Scientist: The target is a MarR family transcriptional regulator from Actinomycetes: MAGTEDTRTRRRVTGELKRRFRDVNNQIALLSHHVSARVELRDIDLDCLDFLAQHGPASPSALARRVGVHPATMTGVVDRLEKGGWIQRERDADDRRAVVLSVRREAIGEVFRHYDGMNSQLDAVCDAYSPAELALISGFLERTADAGRRAVAEFSEGD

The starting binder is a nanobody: QVQLQESGGGLVQAGGSLRLSCAASGRTDRIYIMGWFRQAPGKEREFVAAIMWNYDYSKYVDSVKGRFTISRDNSKNTVYLEMNSLKPEDTAVYYCGADTLYGGFSYRLRSYDYWGQGTQVTVSS

Backbone model:
């Protein structure tokens, strides 16, 4: 039974880690909800806007697949974001009938400003860790994000 | 592999103006944020201003708001710092920094992973 103590400890620490990760996700979602309210967007509208800001221009159908919403829902999202001055529609250079959505450079700063406080708090949290510890944590987060992308992709492949 | 080169420093009388430039080369497609920092003799390097590479979002330290303007020209891979109404306390070596890792907007030196060699700004009274 040489591994029984290790097995019990590993199970406990892994369980704690999963609970902490869920709590972080809940807090980030709450922050995003407050930002949505301040900029007068729905939560799904802000999610789509953030995706475009992070990953660059995308077609409405590509955005809908990546965010996980139906095409009918995406039509409303795009309409609200465009009317609010957050995005613009552009014709694809290679296919003039295709539409590409992009974030308006001058509009997004109000959203970024609302996240400045969280960035400062995260900097302060990271100050408590050595470079080696930060590298370990960063590696865990990277692998966890990869796992999430694979899990999301399985919904699409299941069709 | 980003290289940064500052220029435009010099000697100017109080109340005068200078424009600093920071030309970026190499993997400039990896740049998220460009920043200006300054270091006066005997002091630590401090944040002055920063701008997002792809968006119209910038921040300034309070002591330069209304006097300094950061801007960019992506076609030239260059960031500028327009400094007006200069004061003797603005005297420092000004450094350009690049953040290619994007941890969010930060005042902190360690958020910037590439640096230029600096350009001296001297404001006489």
């Amino acid at each position: 039974m040489a591994g029984t103590e290790d097995t019990r400890t590993r199970r406990r620490v892994t369980g704690e880690l999963k609970r902490r990760f869920r709590d972080v996700n809940n807090q980030i979602a709450l922050l995003s909800h407050h930002v949505s309210a301040r900029v007068e967007l729905r939560d799904i509208d802000l999610d789509c806007l953030d995706f475009l800001a992070q990953h660059g221009p995308a077609s409405p159908s590509a955005l809908a697949r990546r965010v996980g919403v139906h095409p009918a829902t995406m039509t409303g999202v795009v309409d609200r974001l465009e009317k609010g001055g957050w995005i613009q529609r552009e014709r694809d250079a290679d296919d003039r009938r295709a539409v590409v959505l992009s974030v308006r450079r001058e509009a997004i700063g109000e959203v970024f400003r609302h996240y400045d406080g969280m960035n400062s708090q995260l900097d302060a949290v990271c100050d408590a860790y050595s470079p080696a510890e930060l590298a370990l944590i960063s590696g865990f987060l990277e692998r966890t994000a990869d796992a999430g992308r694979r899990a999301v992709a399985e919904f699409s492949e299941g069709d | 592999q980003v290289q940064l080169q500052e220029s435009g420093g010099g000697l100017v009388q109080a109340g005068g103006s200078l424009r600093l430039s920071c030309a970026a080369s190499g993997r400039t497609d990896r740049i998220y944020i460009m920043g200006w920092f300054r270091q006066a003799p005997g002091k630590e390097r401090e944040f002055v201003a920063a701008i997002m590479w792809n968006y119209d979002y910038s921040k300034y330290v309070d002591s330069v708001k209304g006097r300094f303007t950061i801007s960019r020209d992506n076609s030239k891979n260059t960031v500028y710092l327009e400094m007006n109404s200069l004061k003797p306390e603005d005297t420092a070596v000004y450094y350009c920094g690049a953040d290619t890792l994007y941890g969010g907007f930060s005042y902190r030196l360690r958020s910037y992973d590439y640096w230029g060699q600096g350009t001296q700004v001297t404001v006489s009274s």

Where do they meet?

Colleague: Mostly along the target's helical surface from I108 to D127, numbering each chain sequentially. In the binder's CDR2 region, M52, Y55 and Y57 gather around target F112, while Y57 and K59 engage target D116. CDR3 reaches the target's acidic D123 and D127. All structures and outcomes here are computed predictions, not measurements.

Scientist: What does Y57F/K59M do in CDR2?

Colleague: Predicted binding is weaker. The swaps remove the hydroxyl that hydrogen-bonds to target D116 and the charge that pairs with it, and no reliable pose emerges. That carboxylate probably needs a polar partner.

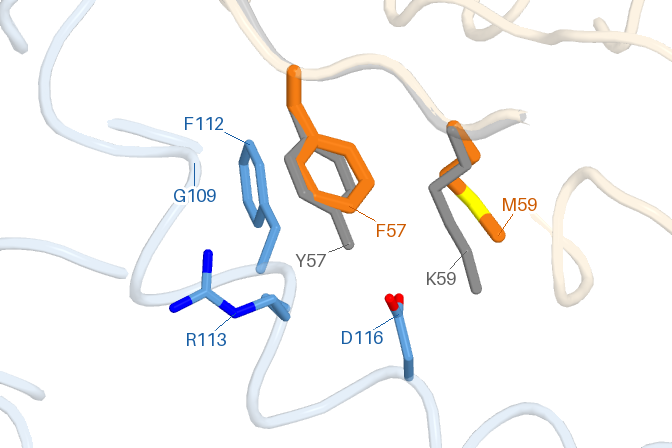
Y57F/K59M overlaid on the earlier pose, with old side chains gray, new ones orange, and target G109, F112, R113 and D116 blue. Throughout, dashed lines are the polar contacts of just the one model drawn; a bond that most other predictions lack is treated as absent in the text.

Scientist: And M52A/D56K, in the same loop?

Colleague: It is computed to be unfavorable. Lysine might seem a better neighbor than aspartate for target E106, but alanine gives up the side chain lying against target F112. The binder's placement becomes uncertain, and neither swap can be blamed alone.

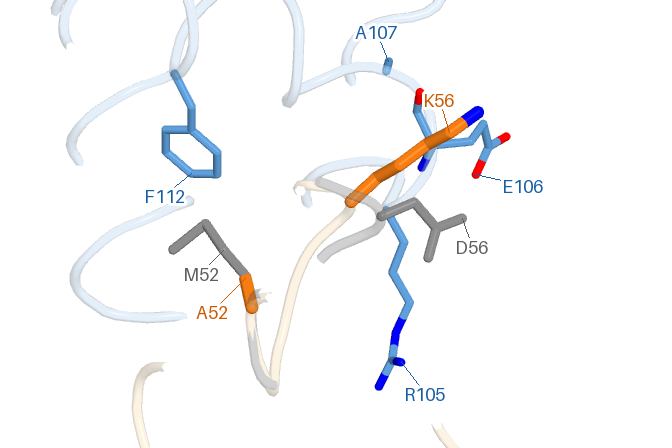
M52A/D56K overlaid on the earlier pose, near target R105, E106 and F112.

Scientist: What about aliphatic side chains there, with Y55I/Y57L?

Colleague: Predicted binding weakens, so the start remains the incumbent. Both tyrosines contact target F112, and they hydrogen-bond to the target's A53 backbone and D116, respectively. Their replacements offer neither rings nor hydroxyls, and the design finds no convincing pose.

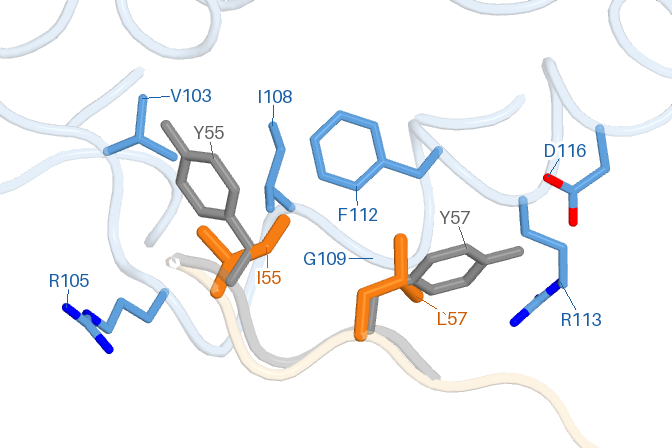
Y55I/Y57L overlaid on the earlier pose, near target I108, F112 and D116.

Scientist: How does G104M/F105I fare in CDR3?

Colleague: Predicted binding is stronger, making this the incumbent. The old residues only graze the target. Now M104 rests against target Y115, I105 makes a backbone hydrogen bond to target N119, and binder N54 gains one to target R105. Either swap could be responsible.

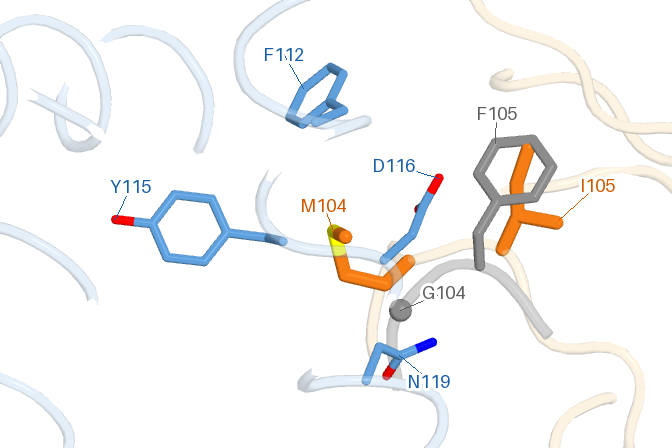
G104M/F105I beside target F112, Y115, D116 and N119.

Scientist: And Y107T, farther along CDR3?

Colleague: It is computed to be favorable and is kept. The tyrosine has no steady contact, and threonine merely brushes target D123. However, binder Y102 gains packing against target A53 and Q54, so the benefit may come from how the loop settles.

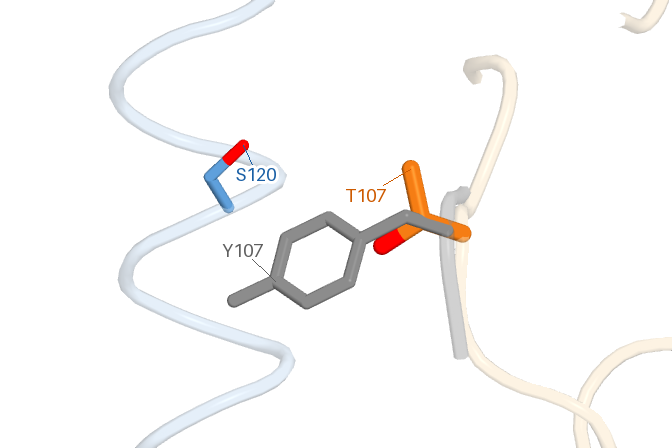
Y107T near target S120.

Scientist: What happens with Y55F/M104G, spanning both loops?

Colleague: Predicted binding is weaker. Phenylalanine keeps the ring's packing but loses the hydrogen bond to the target's A53 backbone. Glycine gives up methionine's packing against target F112, Y115 and N119. Either loss could matter.

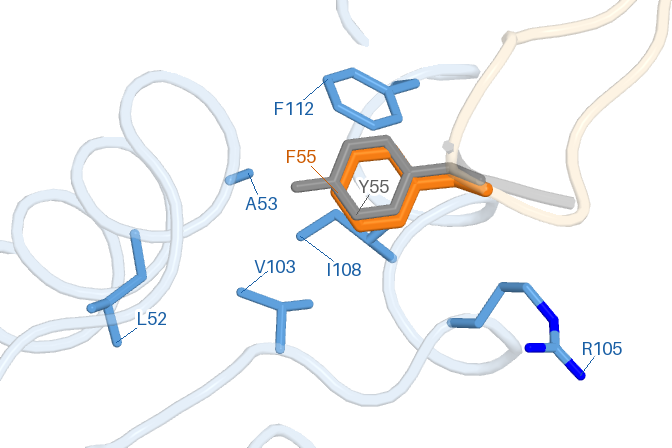
Y55F among target A53, V103, R105, I108 and F112.

Scientist: And M104G alone?

Colleague: That is also computed to be unfavorable. Glycine makes a backbone hydrogen bond to target N119, while binder Y32 and Y102 gain contacts with target Q54 and F112, respectively. Apparently these don't repay the lost methionine packing in this setting.

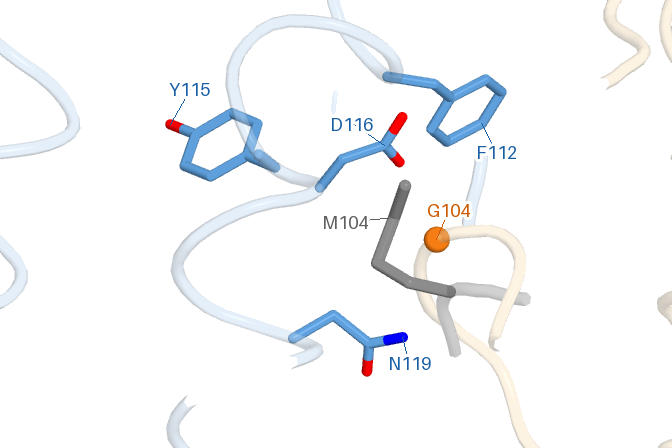
M104G beside target F112, Y115, D116 and N119.

Scientist: What about pairing it with another CDR3 swap, as L101Y/M104G?

Colleague: Predicted binding is stronger, and this becomes the incumbent. Y101 lies against target N119, whereas leucine has no lasting contact. G104 again bonds to N119, and binder Y102 gains packing with target D50 and F112, although binder Y55 leaves F112 and I105 loses its N119 bond. Since M104G alone is unfavorable, L101Y makes the difference.

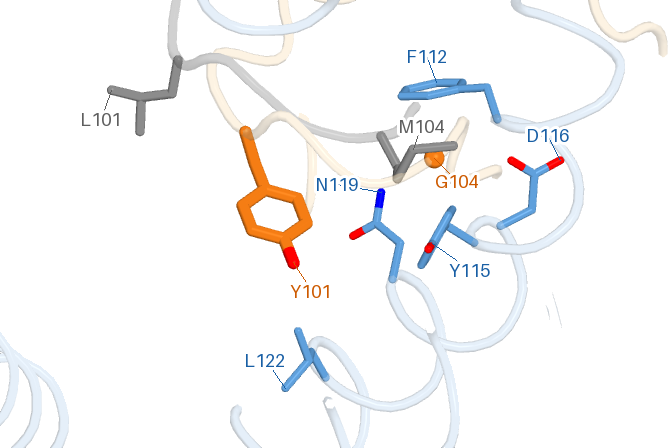
L101Y/M104G beside target F112, Y115, N119 and L122.

Scientist: How does a larger CDR2 ring, Y57W, compare?

Colleague: Predicted binding is far weaker. Tryptophan still covers target G109, F112 and R113, but loses both the packing and the hydrogen bond with D116. This single swap suggests that the placement of tyrosine's hydroxyl matters more than extra aromatic surface.

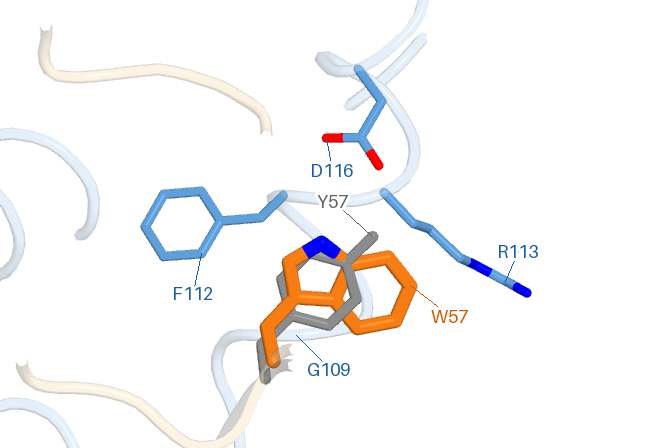
Y57W against target G109, F112, R113 and D116.

Scientist: And D56G/Y101Q/I105F, across CDR2 and CDR3?

Colleague: It is computed to be strongly unfavorable. In the incumbent, D56 pairs backbone to backbone with target R105, Y101 contacts target N119, and I105 makes a backbone hydrogen bond to target D116. Glycine may loosen CDR2, but with three swaps and no dependable pose, the cause stays open.

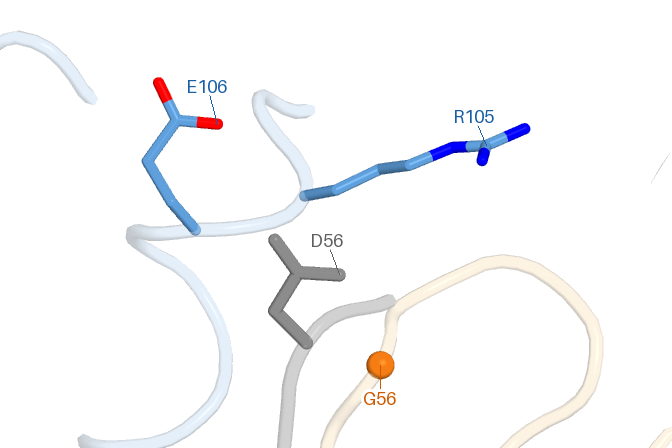
D56G overlaid on the earlier pose, beside target R105 and E106.

Scientist: What does N54R/Y102T do in those loops?

Colleague: Predicted binding is much weaker. Binder position 54 only skims the target with either residue. Y102, however, hydrogen-bonds to target D50 and nestles against D50, A53, Q54 and F112, and the short threonine holds none of these. That loss is the likelier cause, though it isn't isolated.

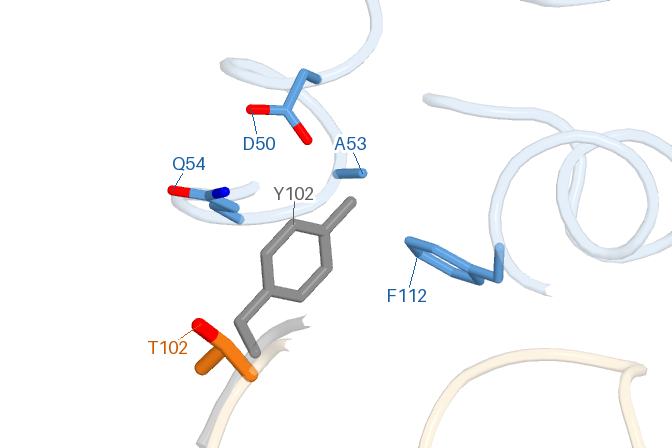
Y102T near target D50, A53, Q54 and F112.

Scientist: How about M34I/Y55G/S106T, one swap in each CDR?

Colleague: It is computed to be favorable, and all three carry forward. Position 34 has no steady target contact before or after, and T106 preserves serine's hydrogen bond to target D123. Glycine surrenders tyrosine's bond to target A53 and most of its packing. Binder D56 is no longer close to target E106, which may ease repulsion, but the contacts don't fully explain the gain.

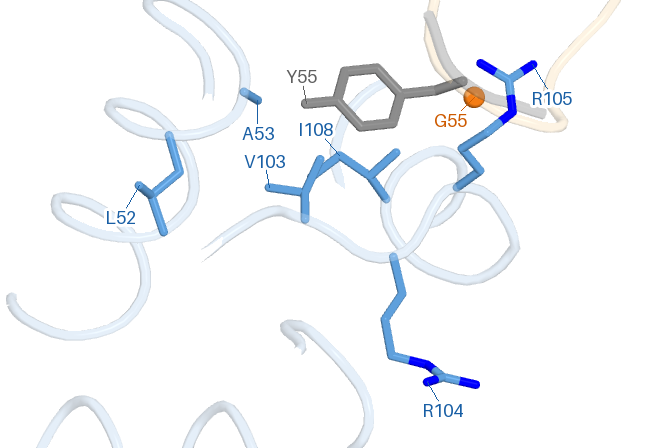
Y55G beside target A53, V103, R105 and I108.

Scientist: And Y102N/R108N in CDR3?

Colleague: Predicted binding weakens. N102 loses the bond to target D50 and only grazes Q54 and F112. N108 still touches target D123, but trades the salt bridge with D127 for a hydrogen bond. Lost ring surface and lost charge could both contribute.

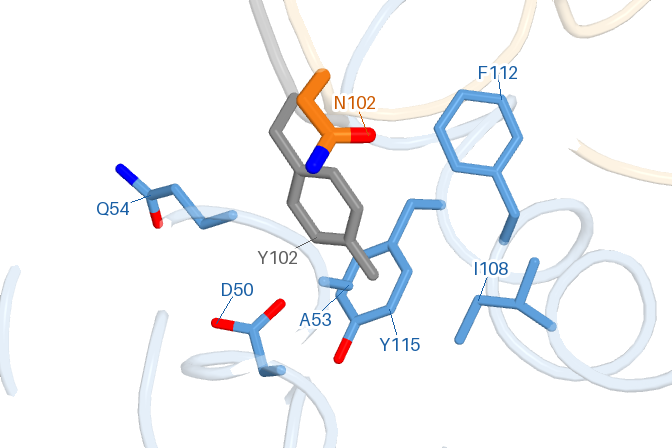
Y102N near target D50, A53, Q54 and F112.

Scientist: What about Y32H in CDR1?

Colleague: This is computed to be unfavorable. Histidine still leans on target Q54 but lacks tyrosine's hydrogen bond to its backbone, probably because it is too short to reach.

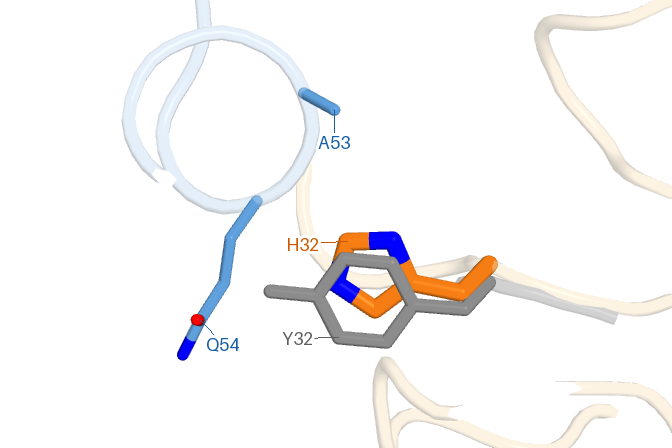
Y32H beside target A53 and Q54.

Scientist: And with a second CDR1 swap, R30S/Y32H?

Colleague: Predicted binding is far weaker than the incumbent's. H32 now contacts target F112 instead of Q54. Binder Y102 trades its bond to target D50 for one to the Q54 backbone, while binder I33 and M52 lose packing on target F112 and I108, respectively. Neither residue at position 30 holds a target contact, so the added cost of R30S may come through loop shape.

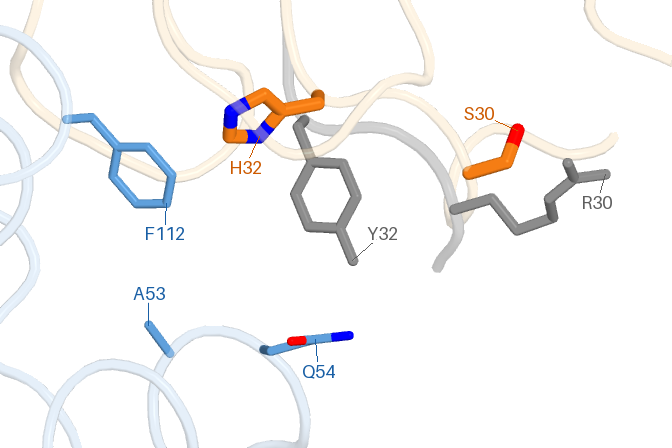
R30S/Y32H near target A53, Q54 and F112.

Scientist: How does M52P/N54W fare in CDR2?

Colleague: It is computed to be strongly unfavorable. M52 sits against target I108 and F112, while N54 just brushes target R105 and I108. Proline could distort the backbone and tryptophan could crowd the edge, but there is no trustworthy pose to tell us.

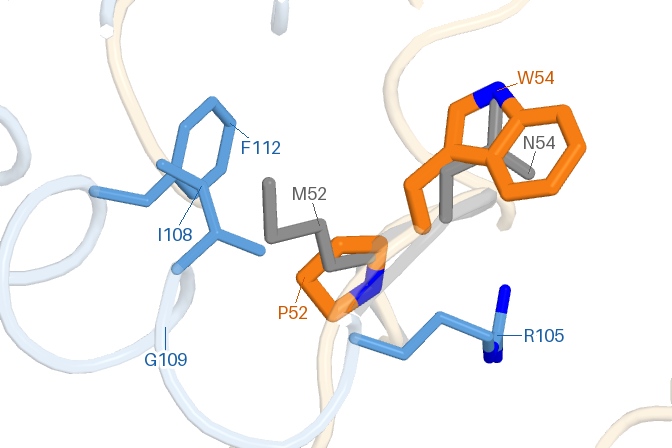
M52P/N54W overlaid on the earlier pose, near target R105, I108, G109 and F112.

Scientist: Which design is best overall?

Colleague: The one carrying M34I/Y55G/L101Y/F105I/S106T/Y107T, with position 104 back to glycine. Its predicted binding is far stronger than the start's, with moderate confidence in the modelled interface: QVQLQESGGGLVQAGGSLRLSCAASGRTDRIYIIGWFRQAPGKEREFVAAIMWNGDYSKYVDSVKGRFTISRDNSKNTVYLEMNSLKPEDTAVYYCGADTYYGGITTRLRSYDYWGQGTQVTVSS

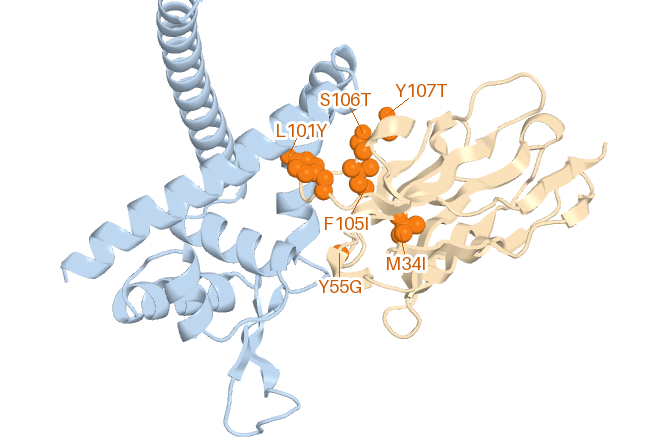
The final complex, with the target pale blue, the binder pale orange and side chains that differ from the start as orange spheres.

Scientist: So what does this target want from a binder?

Colleague: The predictions favor tyrosines that both pack and hydrogen-bond: Y57 with target D116, Y32 with target Q54 and, on less direct evidence, Y102 with target D50. Binder I33 and M52 add hydrophobic cover for target F112, while Y101 and the backbones of G103 and G104 engage target N119. Binder D56 and N74 hold target R105.

They also favor cations and hydroxyls facing the target's acidic helix: binder K59 at D116, R108 and R110 at D127, and T106 and S111 at D123, though no single swap tests these.

They argue against shortening the tyrosines at binder positions 32 and 102, removing the hydroxyl at 57, or neutralizing the salt bridges. Designs replacing M52, D56 or R30 also fare poorly, always alongside other swaps. Not every contact needs preserving, however: with the right accompanying swaps, positions 55 and 104 can both be glycine.